# Shaping a minibinder for a Xanthomonas phosphopantetheine-binding protein

The target was a phosphopantetheine-binding protein from Xanthomonas sacchari, possibly one domain of it.

Target sequence: PANAVEQALLEIWTALLKREDLAVSDNFFQKGGHSLLATRLASQIRRRFEVDFTLKSLFELPSIEEQACMIAITKEPGKQLATEQENTMEEFDV

Its site included the helical residues Phe29, Gln30, Ser35, Leu36, Thr39, Leu55 and Phe59, with Asn27 and His34 in loops. A 74-residue minibinder faced it with its second and third helices.

Starting binder, the first lead: SMLLDKLERLAAQFDGMNVKERKTLLEEIQKNYFQPLMDVVDNGSKADKKRAKKIVMKLFAVALGIHEAEEAAN

Folding the sequences together gives this model.
Amino acid sequence: PANAVEQALLEIWTALLKREDLAVSDNFFQKGGHSLLATRLASQIRRRFEVDFTLKSLFELPSIEEQACMIAITKEPGKQLATEQENTMEEFDV
Amino acid sequence: SMLLDKLERLAAQFDGMNVKERKTLLEEIQKNYFQPLMDVVDNGSKADKKRAKKIVMKLFAVALGIHEAEEAAN
């Protein structure tokens, strides 16, 4: 992990998935994550970092790297990470 | 797709279930269908990816309700 947020996320993921072979680029849902574990992960992220982190965010940002980036940006006043329009759960017009 | 048809039918059943029943069905779906569902999300046709993502978000909503109920019980 490149920073403290990534290290903390790695600890949370390791405890939830019960795996010690995790990389910060791994996809949560490809490493044993599923819907119930996703709710626990989001809850722990909200508690640990005091940020608003949703299941939609988790689906859109399935790696530690991506989650850490969003968490860091959310904690910096005046910055917001834009949600990807074409790859999110927003309504499709076509 | 027979997989997505089945999952959409199963997902529709949650609305009539209590929390214990929802958890039982969700765990069955996670055990038997979640990995094939995620394979469709990653590798399916554009139409199948859209259907699969909607199913995933329904499963997330159900899981959130179960999580909240379990927290209230503890």
């Amino acid at each position: 992990p490149a920073n403290a947020v990534e290290q903390a996320l790695l600890e949370i993921w390791t405890a939830l998935l019960k795996r010690e072979d995790l990389a910060v680029s791994d996809n949560f849902f490809q490493k044993g994550g599923h819907s119930l574990l996703a709710t626990r992960l989001a809850s722990q992220i909200r508690r640990r970092f005091e940020v608003d982190f949703t299941l939609k965010s988790l689906f859109e940002l399935p790696s530690i790297e991506e989650q850490a980036c969003m968490i860091a940006i959310t904690k910096e006043p005046g910055k917001q990470l834009a949600t990807e329009q074409e790859n999110t759960m927003e309504e499709f017009d076509v | 797709s027979m997989l997505l048809d089945k999952l959409e039918r199963l997902a529709a059943q949650f609305d009539g279930m209590n929390v214990k029943e929802r958890k039982t069905l969700l765990e069955e779906i996670q055990k038997n269908y979640f990995q094939p569902l995620m394979d469709v999300v990653d590798n399916g046709s554009k139409a199948d990816k859209k259907r699969a993502k909607k199913i995933v978000m329904k499963l997330f909503a159900v899981a959130l309700g179960i999580h909240e109920a379990e927290e209230a019980a503890n």

All structures and effects on binding described here came from calculation rather than experiment. Changes always refer to the binder.

## 1. Positions 35, 42 and 57

Changing Gln35 to Asn, Asp42 to Asn and Met57 to Leu weakened predicted binding. The first two had only grazed the target, whereas Met57, in helix 3, lay against target Lys56, Phe59 and Met89. Branched leucine may have lacked methionine's reach, but the mutant could not be placed reliably.

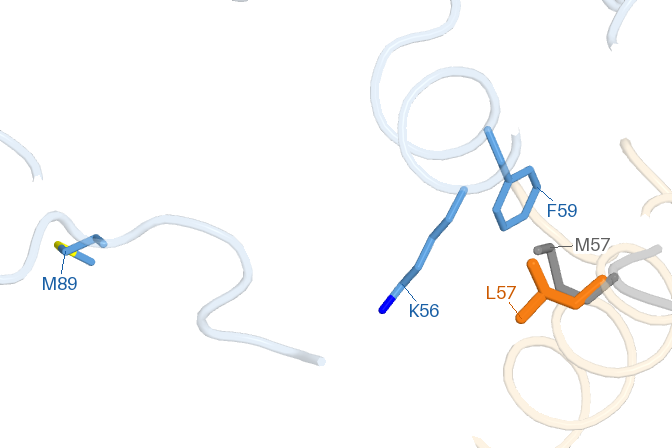
Met57 to Leu near target Lys56, Phe59 and Met89, with the old side chain gray, the new orange and target residues blue. The close-ups each come from a single predicted structure, whose polar contacts are dashed; the text counts only contacts that most of the models share.

## 2. Positions 56 and 60

Val56 to Trp with Phe60 to Arg was strongly disfavored by the calculation. Both original residues touched target Phe59, and Phe60 also met target Phe29, Ser35 and Leu55. No dependable binding mode emerged; extra bulk and a charge plausibly suited this greasy patch poorly.

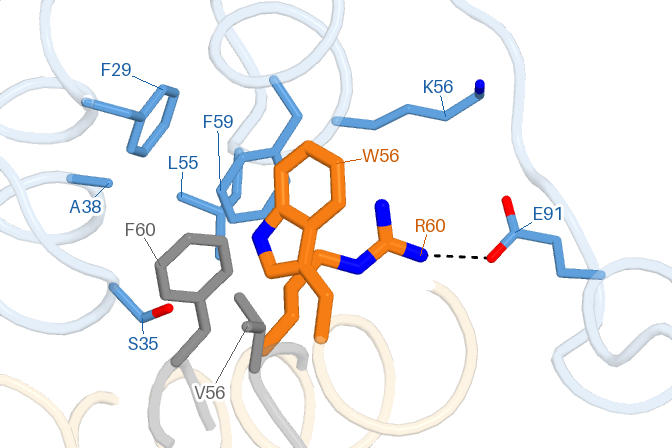
Phe60 to Arg and Val56 to Trp near target Phe29, Leu55 and Phe59.

## 3. Positions 50, 63 and 70

Lys50 to Met, Ala63 to Lys and Glu70 to Arg were together predicted to be very harmful. Lys50 had brushed target Phe92, and Glu70 had no regular partner. Ala63, in helix 3, nestled against target Ser35 and Leu36, where lysine might not fit, though the mutant's position was uncertain.

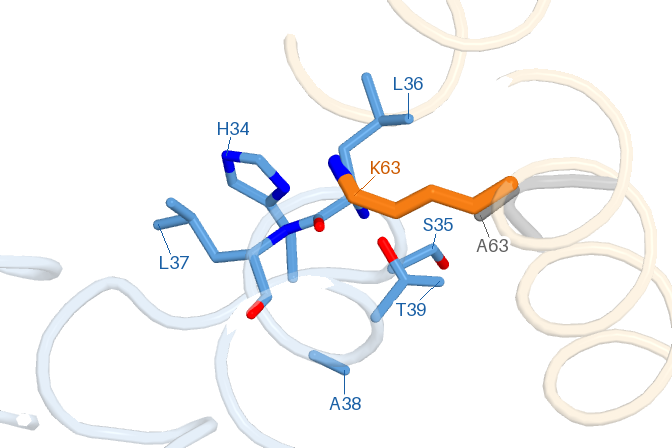
Ala63 to Lys, overlaid on the earlier pose, near target Ser35, Leu36 and Thr39.

## 4. Positions 50 and 63

For Lys50 to Arg plus Ala63 to Gln, the predicted effect was sharply negative, with no trustworthy placement. Arginine preserved a peripheral charge, making the replacement of alanine's compact methyl group the likelier cause.

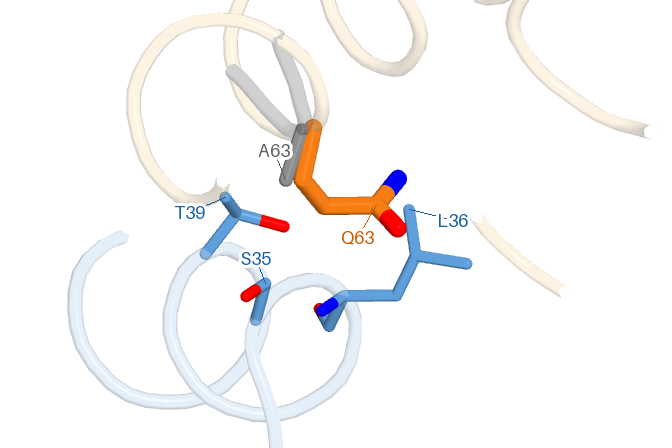
Ala63 to Gln, superimposed on the earlier pose, beside target Ser35, Leu36 and Thr39.

## 5. Positions 27, 50 and 63

With Glu27 to Thr, Lys50 to Val and Ala63 to Val, predicted binding was much weaker. Glu27 had only skimmed target Leu36. The complex was unresolved, but even valine may have crowded Ala63's spot, and its branching suits helices less well.

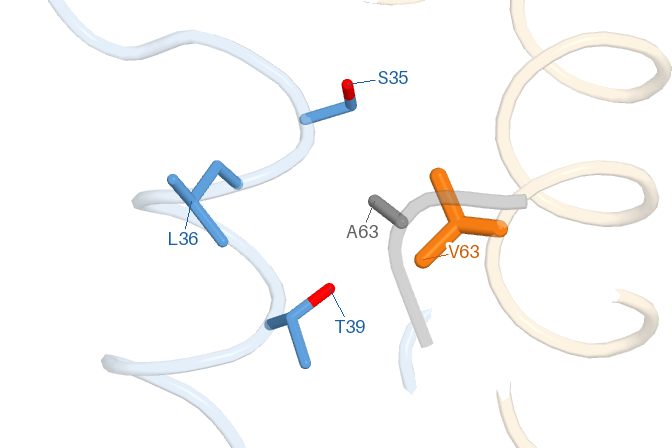
Ala63 to Val beside target Ser35, Leu36 and Thr39.

## 6. Positions 27, 53 and 63

The calculation heavily disfavored Glu27 to Ile, Lys53 to Ala and Ala63 to Glu. Alanine removed the long chain that had rested on target Phe59, while glutamate brought charge toward target Leu36. Either could explain the lack of a convincing complex.

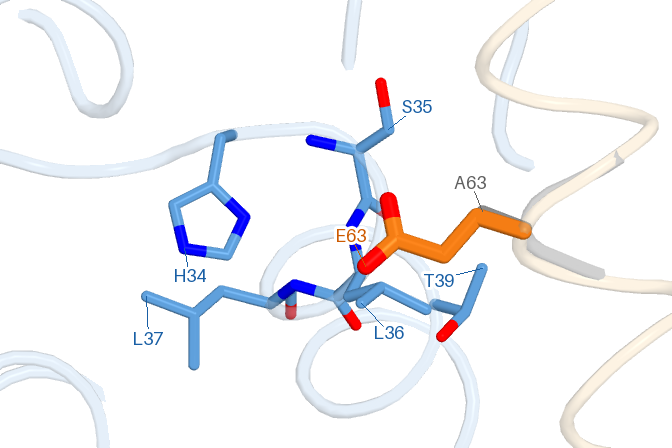
Ala63 to Glu, laid onto the earlier pose, near target Ser35 and Leu36.

## 7. Positions 30 and 63

Gln30 to Glu and Ala63 to Gly had a large negative predicted effect. The binder's Gln30, in helix 2, had hydrogen-bonded to target His34 and the backbone of Ser35 and Leu36. No reliable model showed whether glutamate could do likewise. Glycine, meanwhile, gave up alanine's packing and tends to loosen helices.

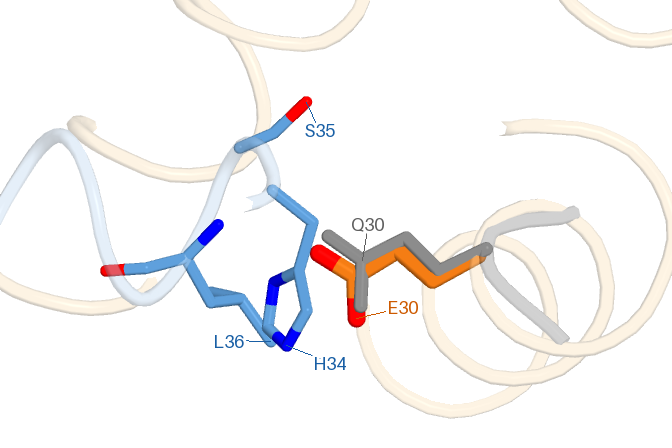
Gln30 to Glu, overlaid on the earlier pose, near target His34, Ser35 and Leu36.

## 8. Positions 59 and 63

Leu59 to Pro combined with Ala63 to Leu was predicted to be highly harmful, leaving the docking unclear. Leu59 had scarcely contacted target Ser35, but proline could have kinked helix 3, and leucine demanded more room than Ala63.

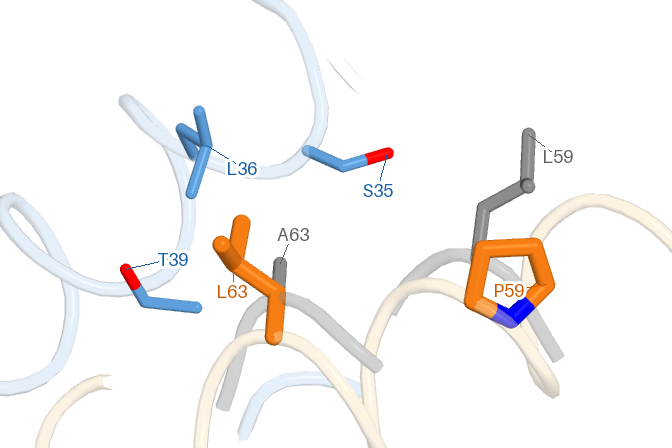
Ala63 to Leu and Leu59 to Pro, superimposed on the earlier pose, near target Ser35, Leu36 and Thr39.

## 9. Positions 50, 59 and 60

Predicted binding fell steeply with Lys50 to Val, Leu59 to Thr and Phe60 to Tyr. Tyrosine kept the ring but added a hydroxyl, possibly unwelcome among target Phe29, Leu55 and Phe59. Threonine might also have weakened the helix; the uncertain model could not distinguish these explanations.

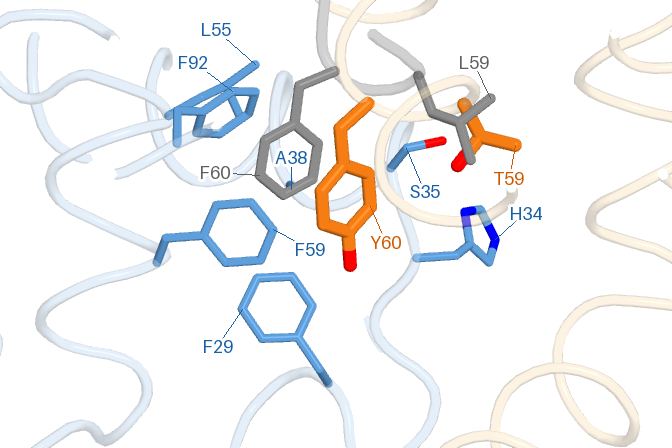
Phe60 to Tyr and Leu59 to Thr near target Phe29, Ser35, Leu55 and Phe59.

## 10. Positions 42 and 64

Asp42 to Tyr with Leu64 to Glu was predicted to be helpful. Asp42, in helix 2, had hardly reached target Gln30; the longer tyrosine lay against it and hydrogen-bonded to target Asn27. Glu64 packed against target Leu55, which leucine had merely grazed. Either change could have contributed, and both were carried into the current lead.

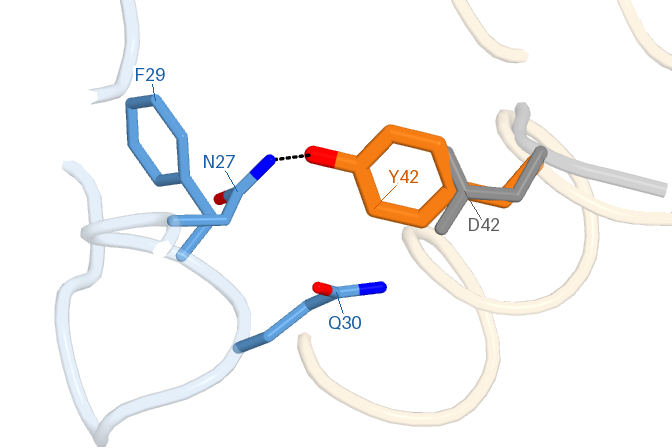
Asp42 to Tyr near target Asn27, Phe29 and Gln30.

## 11. Positions 42, 56 and 59

Tyr42 to Leu, Val56 to Glu and Leu59 to Met were strongly disfavored by the calculation, which found no secure arrangement. Leucine lacked a hydroxyl for target Asn27, and glutamate put a charge where valine had offered target Phe59 a nonpolar partner.

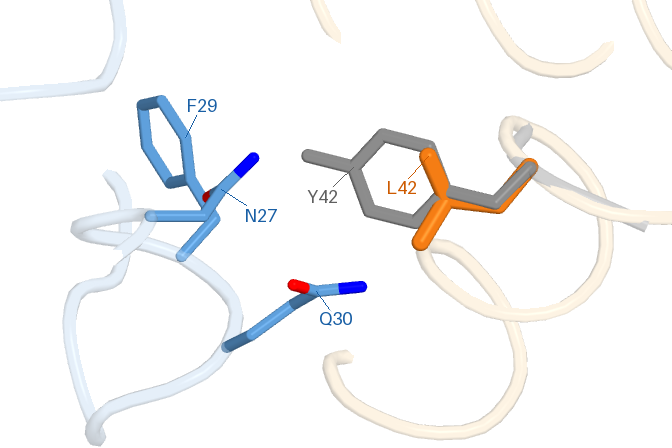
Tyr42 to Leu, laid onto the earlier pose, near target Asn27, Phe29 and Gln30.

## 12. Positions 34, 59 and 71

The predicted effect of Phe34 to Ile, Leu59 to Arg and Glu71 to Pro was strongly negative. Phe34, in helix 2, had leaned on target Phe29 and His34, while Glu71 made no lasting contact. Losing the aromatic ring may have mattered, although the resulting geometry was unreliable.

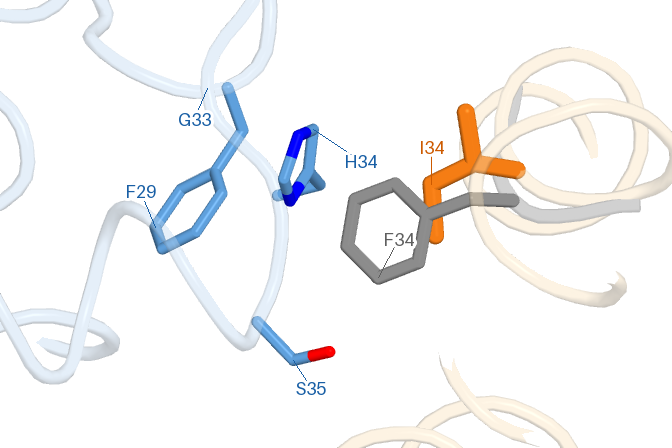
Phe34 to Ile, overlaid on the earlier pose, near target Phe29 and His34.

## 13. Positions 42, 59 and 63

Tyr42 to Leu, Leu59 to Lys and Ala63 to Glu left predicted binding far weaker. The mutant surrendered the hydroxyl that bonded to target Asn27 and introduced two charges near target Ser35. With no credible complex, their shares remained unknown.

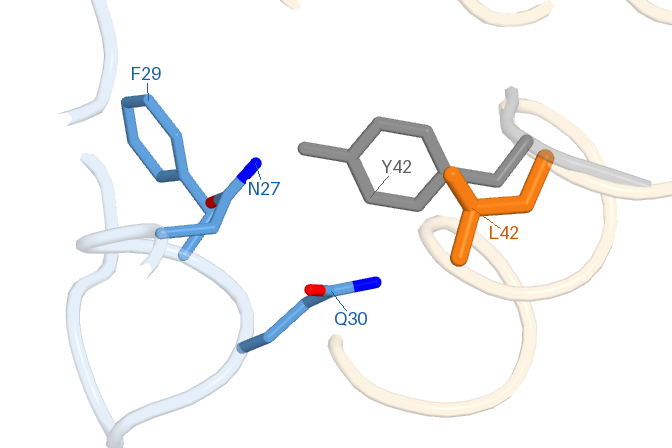
Tyr42 to Leu, superimposed on the earlier pose, beside target Asn27, Phe29 and Gln30.

## 14. Positions 26 and 63

Leu26 to Met alongside Ala63 to Pro was predicted to be severely harmful, and the binder found no clear seat. Both original residues had touched target Leu36. Methionine remained hydrophobic, so proline, which cannot donate a helical backbone hydrogen bond, seemed more suspect.

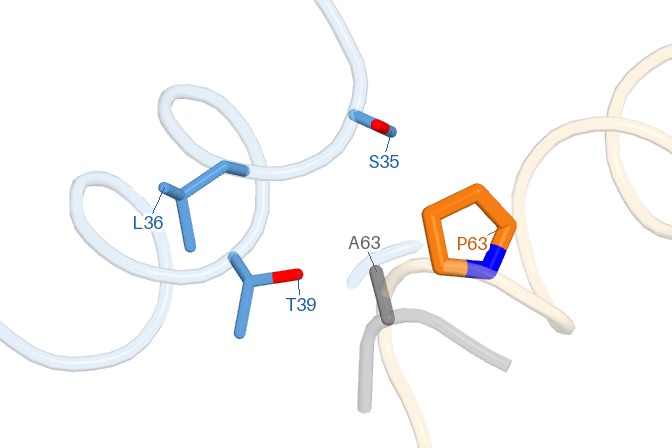
Ala63 to Pro near target Ser35, Leu36 and Thr39.

## 15. Positions 30 and 59

Gln30 to Arg and Leu59 to Ile fared far worse than the current lead in the calculation. Arg30 still touched target His34 but lost glutamine's hydrogen bonds and its packing against target Leu36. Ile59 skimmed target Ser35 as before. Arginine was therefore the likelier problem: its side chain cannot accept hydrogen bonds from backbone NH groups.

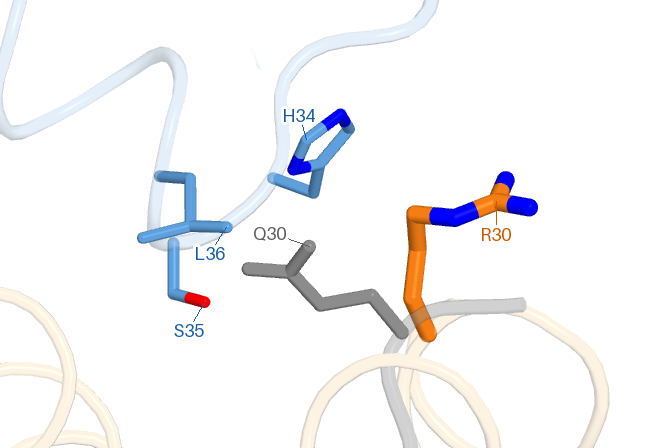
Gln30 to Arg near target His34, Ser35 and Leu36.

## 16. Positions 24, 30 and 34

Thr24 to Pro, Gln30 to Asp and Phe34 to Tyr made predicted binding much stronger. Asp30 kept the hydrogen bonds to target His34 and the Ser35 and Leu36 backbone, and added one to Ser35 itself. A short carboxylate plausibly suited the exposed NH groups at the start of this target helix.

Tyr34 retained target Phe29 and His34 and also reached Ser35. Position 24 made no steady contact before or after, and Met57 lost touch with target Lys56. All three changes were kept, with their separate contributions unknown.

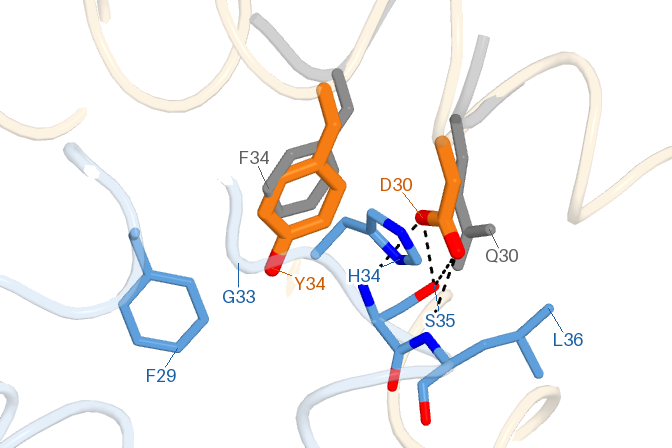
Gln30 to Asp and Phe34 to Tyr near target Phe29, His34, Ser35 and Leu36.

## What this target wants

Mutant 16 was the best design, with Pro24, Asp30, Tyr34, Tyr42 and Glu64. Its interface was confidently modelled, and its predicted binding far exceeded the starting binder's.

Final sequence: SMLLDKLERLAAQFDGMNVKERKPLLEEIDKNYYQPLMDVVYNGSKADKKRAKKIVMKLFAVAEGIHEAEEAAN

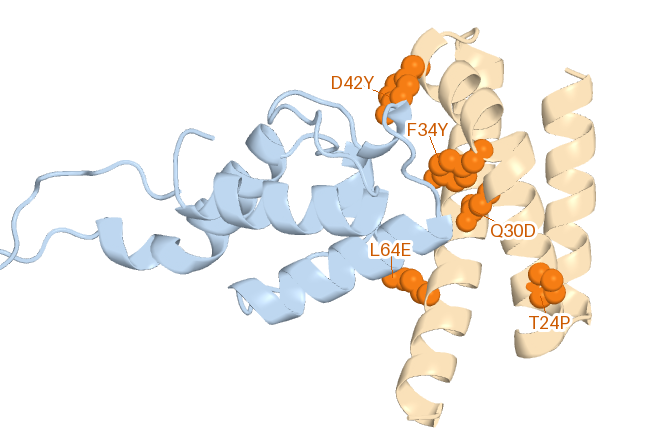
The final complex, with the target pale blue, the binder pale orange and changed side chains as orange spheres.

Since changes always came in groups, these preferences are inferences. The predictions favored a short hydrogen-bond acceptor at binder position 30, facing target His34, Ser35 and Leu36, with an aromatic ring at 34. They also favored Tyr42 reaching target Asn27, paired with Glu64 against target Leu55.

Binder Phe60, Met38, Val41, Val56, Met57 and the stem of Lys53 supplied nonpolar packing around target Phe59, while Leu26, Ala63 and Ile66 covered target Leu36. The predictions favored keeping alanine at 63, apparently balancing fit and helix stability, since every replacement appeared in a much poorer mutant. They argued against arginine at 30, charges at 56 or 60, and proline within helix 3.